# Designing a minibinder for a cupin domain-containing protein

The target is a cupin domain-containing protein from a Chloroflexota bacterium.

Target sequence: MERITRIGDYLRTLAARVGLPMCGAGRTMEGTHRMEVVRAAEGETVESSTAEIFQGGHVWARRIAGGDTGRGDQMSFGIVQFAAGARTKLHRHTSDQLLYVVAGIGKVGAGGEEHVISAGDFIHIPAGEDHWHGAGDTGSPMSHITIMLDDAVSTVTE

Starting binder: MRFRIQAVYTNATAAEIEGAGERLRAALTPEQRERATIHVMPPVLTGNGILVLALDADEEPDIDAEVFTVEGDVRIFFERIEN

All structures and binding outcomes here are predictions, with no experimental measurements behind them.

## V52M

The first mutant puts methionine in place of V52, which sits on the binder's third strand against target A84 and P141. Swapped into the starting design, V52M is predicted to impair binding severely. No reliable bound structure emerges, perhaps because the longer side chain has nowhere to go. The start remains the working design.

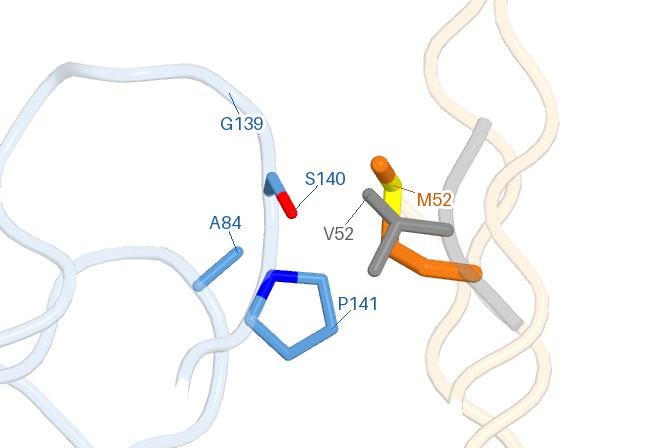
V52M beside target A84, G139 and P141, with the old side chain in gray, the new one in orange and target residues in blue. These views use one predicted model apiece and draw its polar contacts as dashes; a bond that most other predictions lack is treated as absent in the text.

## L45R

Binder L45, a loop residue touching target A40, becomes arginine. With this change, predicted affinity slips. Arginine only grazes target A40 and I79, and binder T46 loses its backbone hydrogen bond to A40. A charged group probably suits this nonpolar patch poorly, and leucine stays.

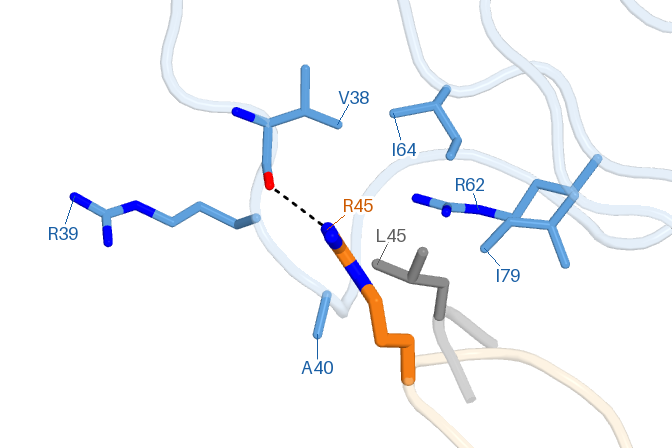
L45R with target A40, R62, I64 and I79.

## L45F

The same leucine beside target A40 now becomes phenylalanine. Introduced into this binder, L45F is about neutral for predicted binding. The ring rests against target A40 and I79, suggesting that the site accepts another hydrophobic shape without rewarding the extra bulk. The working design keeps L45.

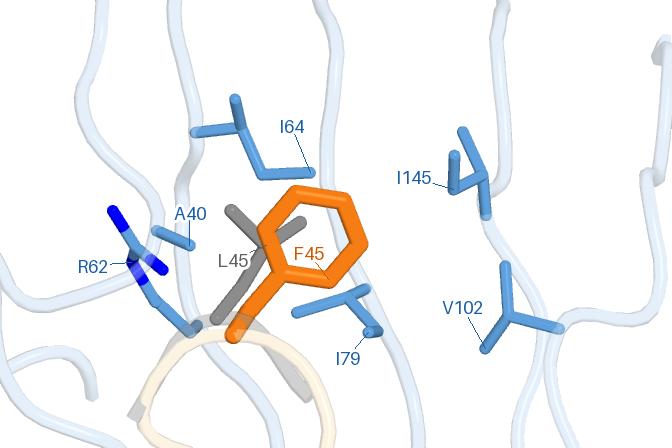
L45F with target A40, I79, V102 and I145.

## I50V

On the binder's third strand, I50 leans on target P141, and this mutant shortens it to valine. Relative to the working design, I50V makes the modelled interaction weaker. Valine still reaches P141, but binder T46 loses touch with target E42 and G43. The smaller side chain may bury less nonpolar surface, and it is not kept.

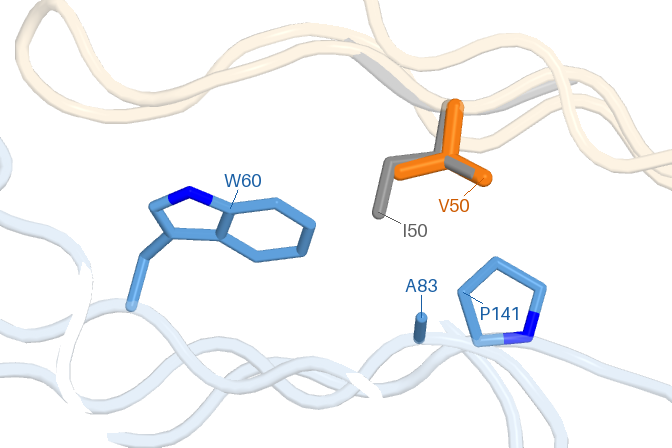
I50V with target W60, A83 and P141.

## I50K

Lysine is next to replace binder I50 against target P141. What I50K does to predicted binding is weaken it sharply. The complex is too uncertain to show new contacts, but placing a charge on a largely nonpolar surface is a plausible cost. The change is dropped.

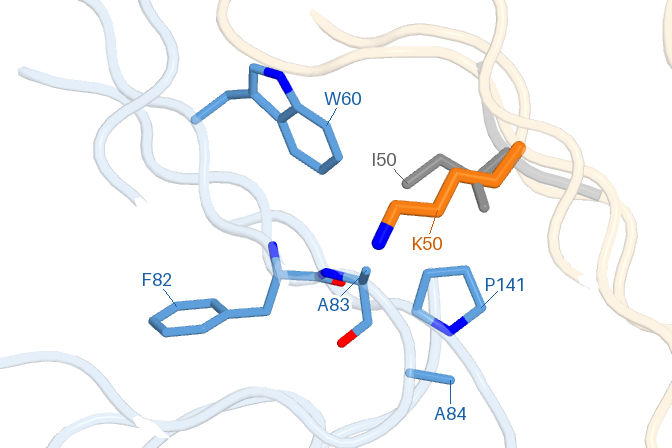
I50K laid onto the working design's pose, with target W60, A83 and P141.

## I50F

This mutant trades binder I50, whose contact is target P141, for phenylalanine. Swapped into the working design, the change boosts predicted binding. The ring keeps P141 and also reaches target W60, Q81 and A83, although binder M41 and T46 give up some packing. A broad aromatic side chain seems to fill this site better than isoleucine or valine. I50F is carried forward.

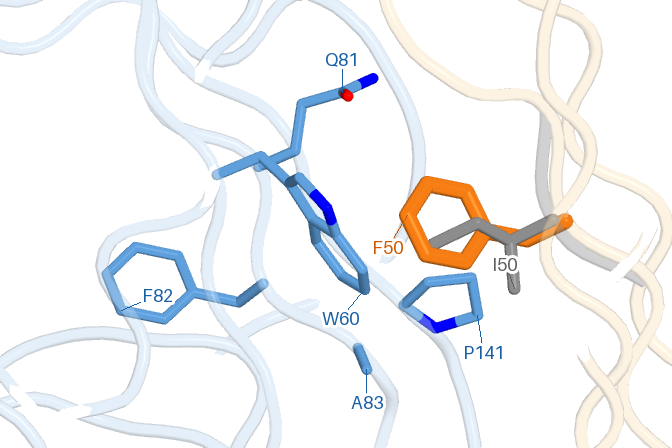
I50F with target W60, Q81, A83 and P141.

## T46G

Binder loop residue T46 shares a backbone hydrogen bond with target A40, touches A41 and hydrogen-bonds to R62. Where it becomes glycine, the binder's computed affinity climbs. G46 only brushes target A40, R62 and Q81, while binder L45 gains contact with target V102.

Losing hydrogen bonds does not explain a gain, but glycine's flexibility may let the loop settle more comfortably. T46G joins I50F in the working design.

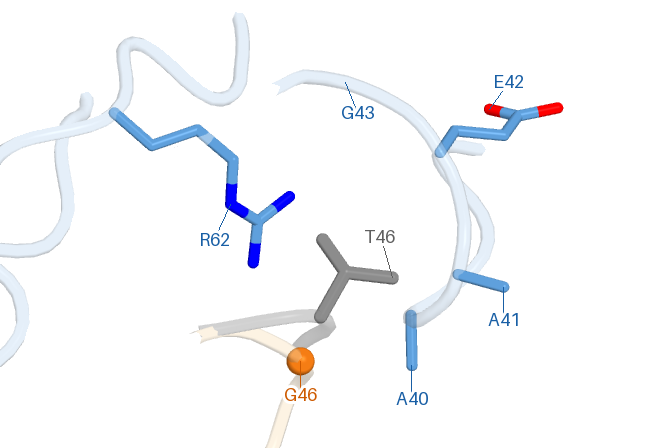
T46G with target A40, A41 and R62.

## R75E

R75, on the binder's fourth strand, forms a salt bridge with target E47, and glutamate reverses its charge. In this binder, R75E is a roughly neutral change for modelled binding. E75 makes no lasting contact with the target, so the bridge seems to contribute little, as is common for charge pairs exposed to water. Arginine stays.

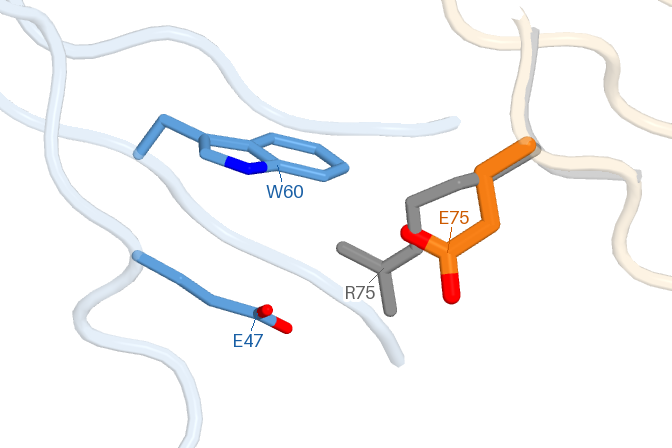
R75E with target E47 and W60.

## V52I

Binder V52, now resting on target P141 alone, grows by one carbon to isoleucine. Compared with the working design, V52I makes the predicted interaction weaker. The P141 contact survives and binder V44 gains target V102, but binder Q6, H39 and M41 lose contact with target A83, S140 and M142, respectively. Even a little extra bulk may nudge the surfaces apart. Valine is retained.

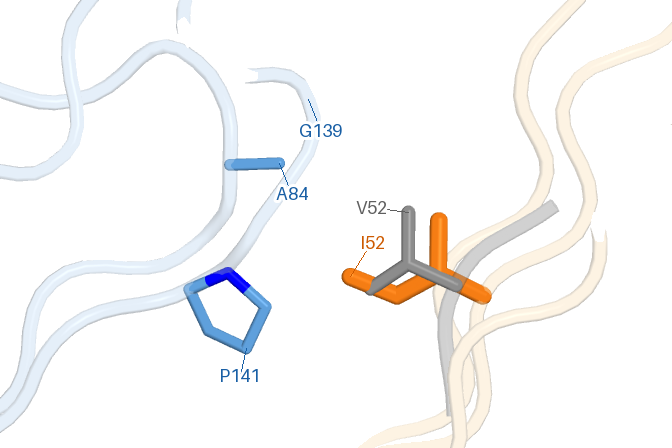
V52I with target A84, G139 and P141.

## V52F

Phenylalanine now takes the place of binder V52 over target P141. The predicted effect on binding is to weaken it greatly. As with methionine, no dependable bound arrangement is found. Every larger residue tried here fares worse than valine, which points to a tight space, and V52 stays.

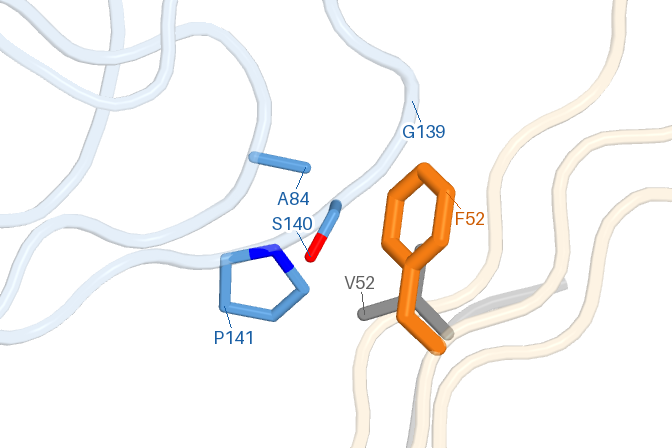
V52F with target A84, G139, S140 and P141.

## Q6F

Q6, on the binder's first strand, lies against target A83 and A84 and hydrogen-bonds to the A84 backbone. Swapping in phenylalanine greatly impairs predicted binding. The ring touches target H58 and A83, but the A84 contacts disappear and binder F50 loses A83. Nonpolar contact apparently cannot replace glutamine's hydrogen bond, and the change is left behind.

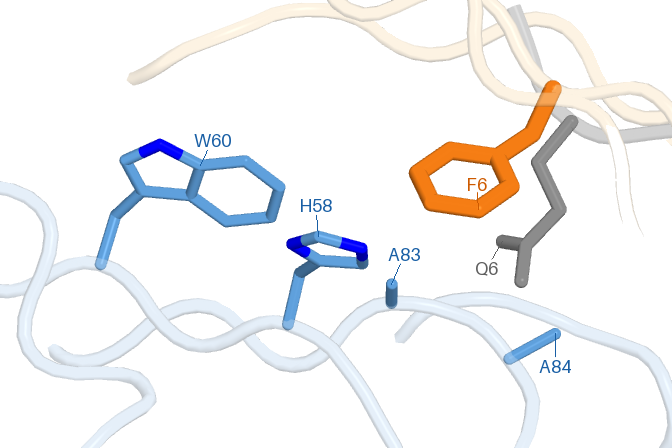
Q6F with target H58, A83 and A84.

## Q6D

Binder Q6, with its hydrogen bond to target A84, next becomes aspartate. Where Q6D is made, expected affinity falls steeply. The mutant has no trustworthy bound structure to inspect. Aspartate is shorter than glutamine and lacks its hydrogen-bond donor, so it probably cannot make the same link. Glutamine remains.

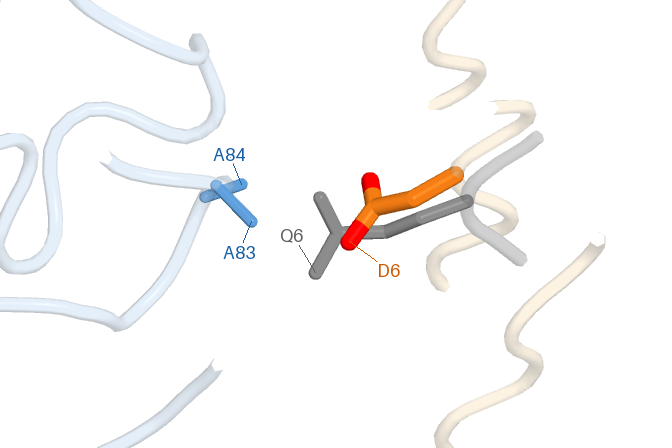
Q6D with target A83 and A84.

## R4E

Also on the binder's first strand, R4 touches target A84 and hydrogen-bonds to its backbone. Introducing glutamate here is a large setback for predicted binding. E4 merely skims target A84 and G139, and binder H39, M41 and V44 each lose some packing, though G46 gains a backbone bond to target A40. A shorter, negative side chain may sit badly near the target's backbone carbonyls. R4 is kept.

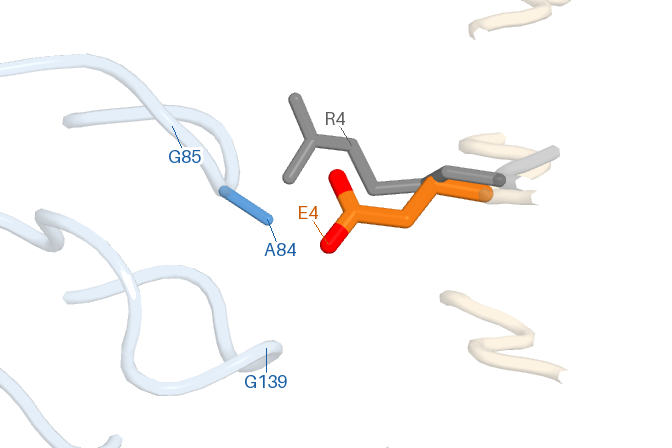
R4E with target A84, G85 and G139.

## G47S

Binder loop residue G47, in only light contact with target T45 and Q81, becomes serine. Relative to the working design, the computed interaction is weaker. Serine touches and hydrogen-bonds to Q81, and binder G46 gains a backbone bond to target A40. However, binder V44 shifts from target A103 to V102, which binder L45 no longer touches. The rearranged loop may cost more than the new bonds return, and glycine stays.

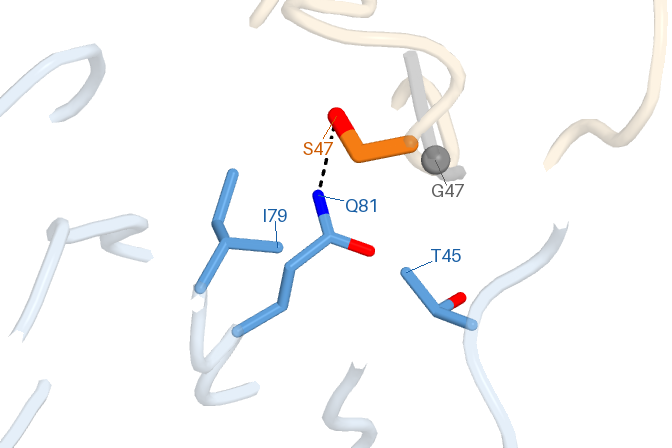
G47S with target T45, I79 and Q81.

## A54N

A54, on the binder's third strand, has no consistent contact with the target, and this mutant makes it asparagine. What A54N does to predicted binding is strengthen it. N54 lies against target G139 and hydrogen-bonds to its backbone.

Meanwhile, binder R4 loses its hydrogen bond to target A84, binder H39 loses G139, and binder V44 moves from target A103 to V102. Glycine leaves its backbone accessible, which probably makes G139 a good partner for an amide. A54N joins I50F and T46G in the working design.

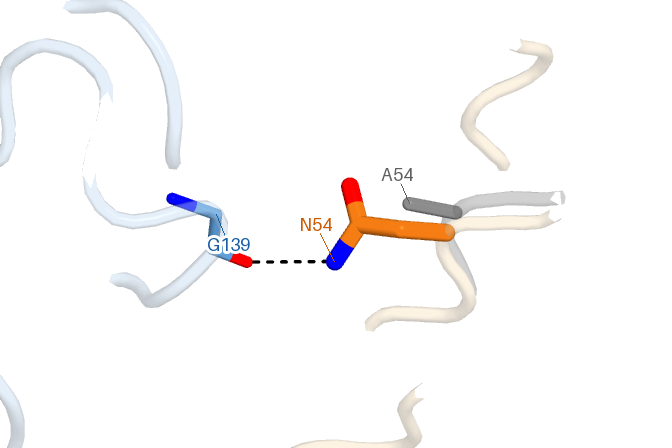
A54N with target G139.

## N48S

Binder loop residue N48 hydrogen-bonds to target Q81 through both backbone and side chain. Swapped into the working design, N48S impairs modelled binding. Serine keeps only the backbone bond, and binder L45 loses target I79. New backbone bonds from the loop to target A40 and T45 do not make up the difference. Serine is probably too short to stand in for the amide, and N48 is retained.

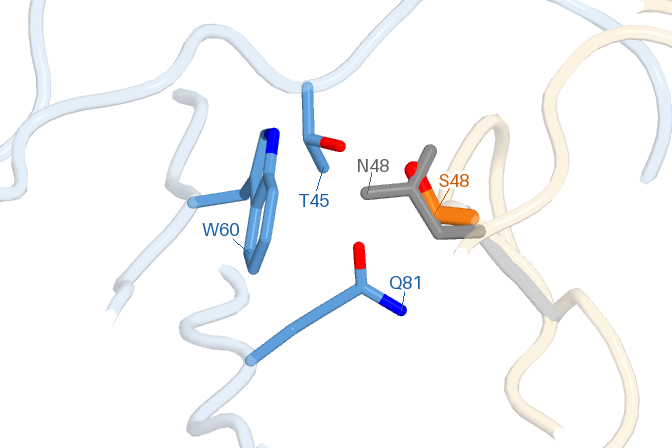
N48S with target T45, W60 and Q81.

## Q6M

Methionine replaces binder Q6, which still touches target A84 and bonds to its backbone. With Q6M, predicted affinity drops sharply. Methionine contacts target A83 instead, while binder F50 loses A83 and binder L45 loses target I79. Since methionine is close to glutamine in size, the missing amide is the likeliest cause, as with phenylalanine and aspartate. Q6 stays.

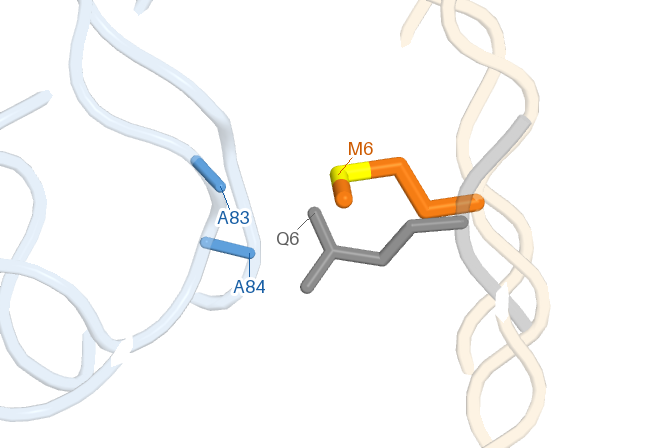
Q6M with target A83 and A84.

## F50Y

This mutant adds a hydroxyl to binder F50, whose ring meets target W60, Q81, A83 and P141. Introduced into this binder, F50Y is about neutral for predicted binding. Tyrosine keeps A83 and P141 and hydrogen-bonds to Q81, but it loses W60, and binder N48 loses its side-chain bond to Q81. The gains and losses seem to cancel, and phenylalanine remains.

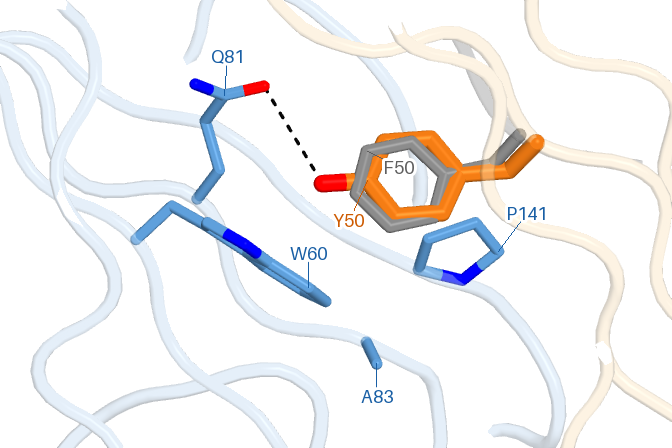
F50Y with target W60, Q81, A83 and P141.

## T46G, I50F and A54N together

The best design of the series carries T46G, I50F and A54N. It is predicted to bind far better than the start, and its interface is modelled with confidence.

Final binder: MRFRIQAVYTNATAAEIEGAGERLRAALTPEQRERATIHVMPPVLGGNGFLVLNLDADEEPDIDAEVFTVEGDVRIFFERIEN

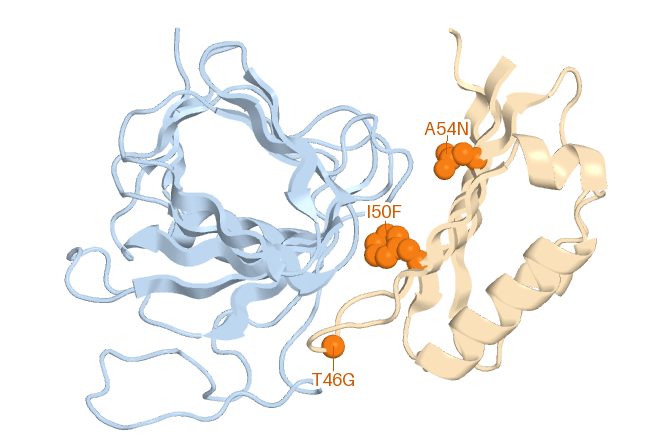
The final complex, with the target in pale blue, the binder in pale orange and the side chains that differ from the start as orange spheres.

## What this target wants from a binder

The predictions favor closely fitted nonpolar side chains around target P141. Binder position 50 does best with an aromatic ring, either phenylalanine or tyrosine, and worse with valine or especially lysine. Position 52 favors valine over every larger residue tried.

Around that patch, they favor amides that reach hydrogen-bond partners: binder Q6 for the backbone of target A84, N54 for the backbone of target G139, and N48 for target Q81. Q6 tolerates none of the replacements tried, and binder position 4 strongly prefers arginine to glutamate. By contrast, the salt bridge from binder R75 appears dispensable.

In the binder's loop, the predictions favor leucine or phenylalanine over arginine at 45, followed by glycines at 46 and 47. Avoid adding side chains at those two glycines just to gain hydrogen bonds, since threonine at 46 and serine at 47 both form them and still give weaker predicted binding.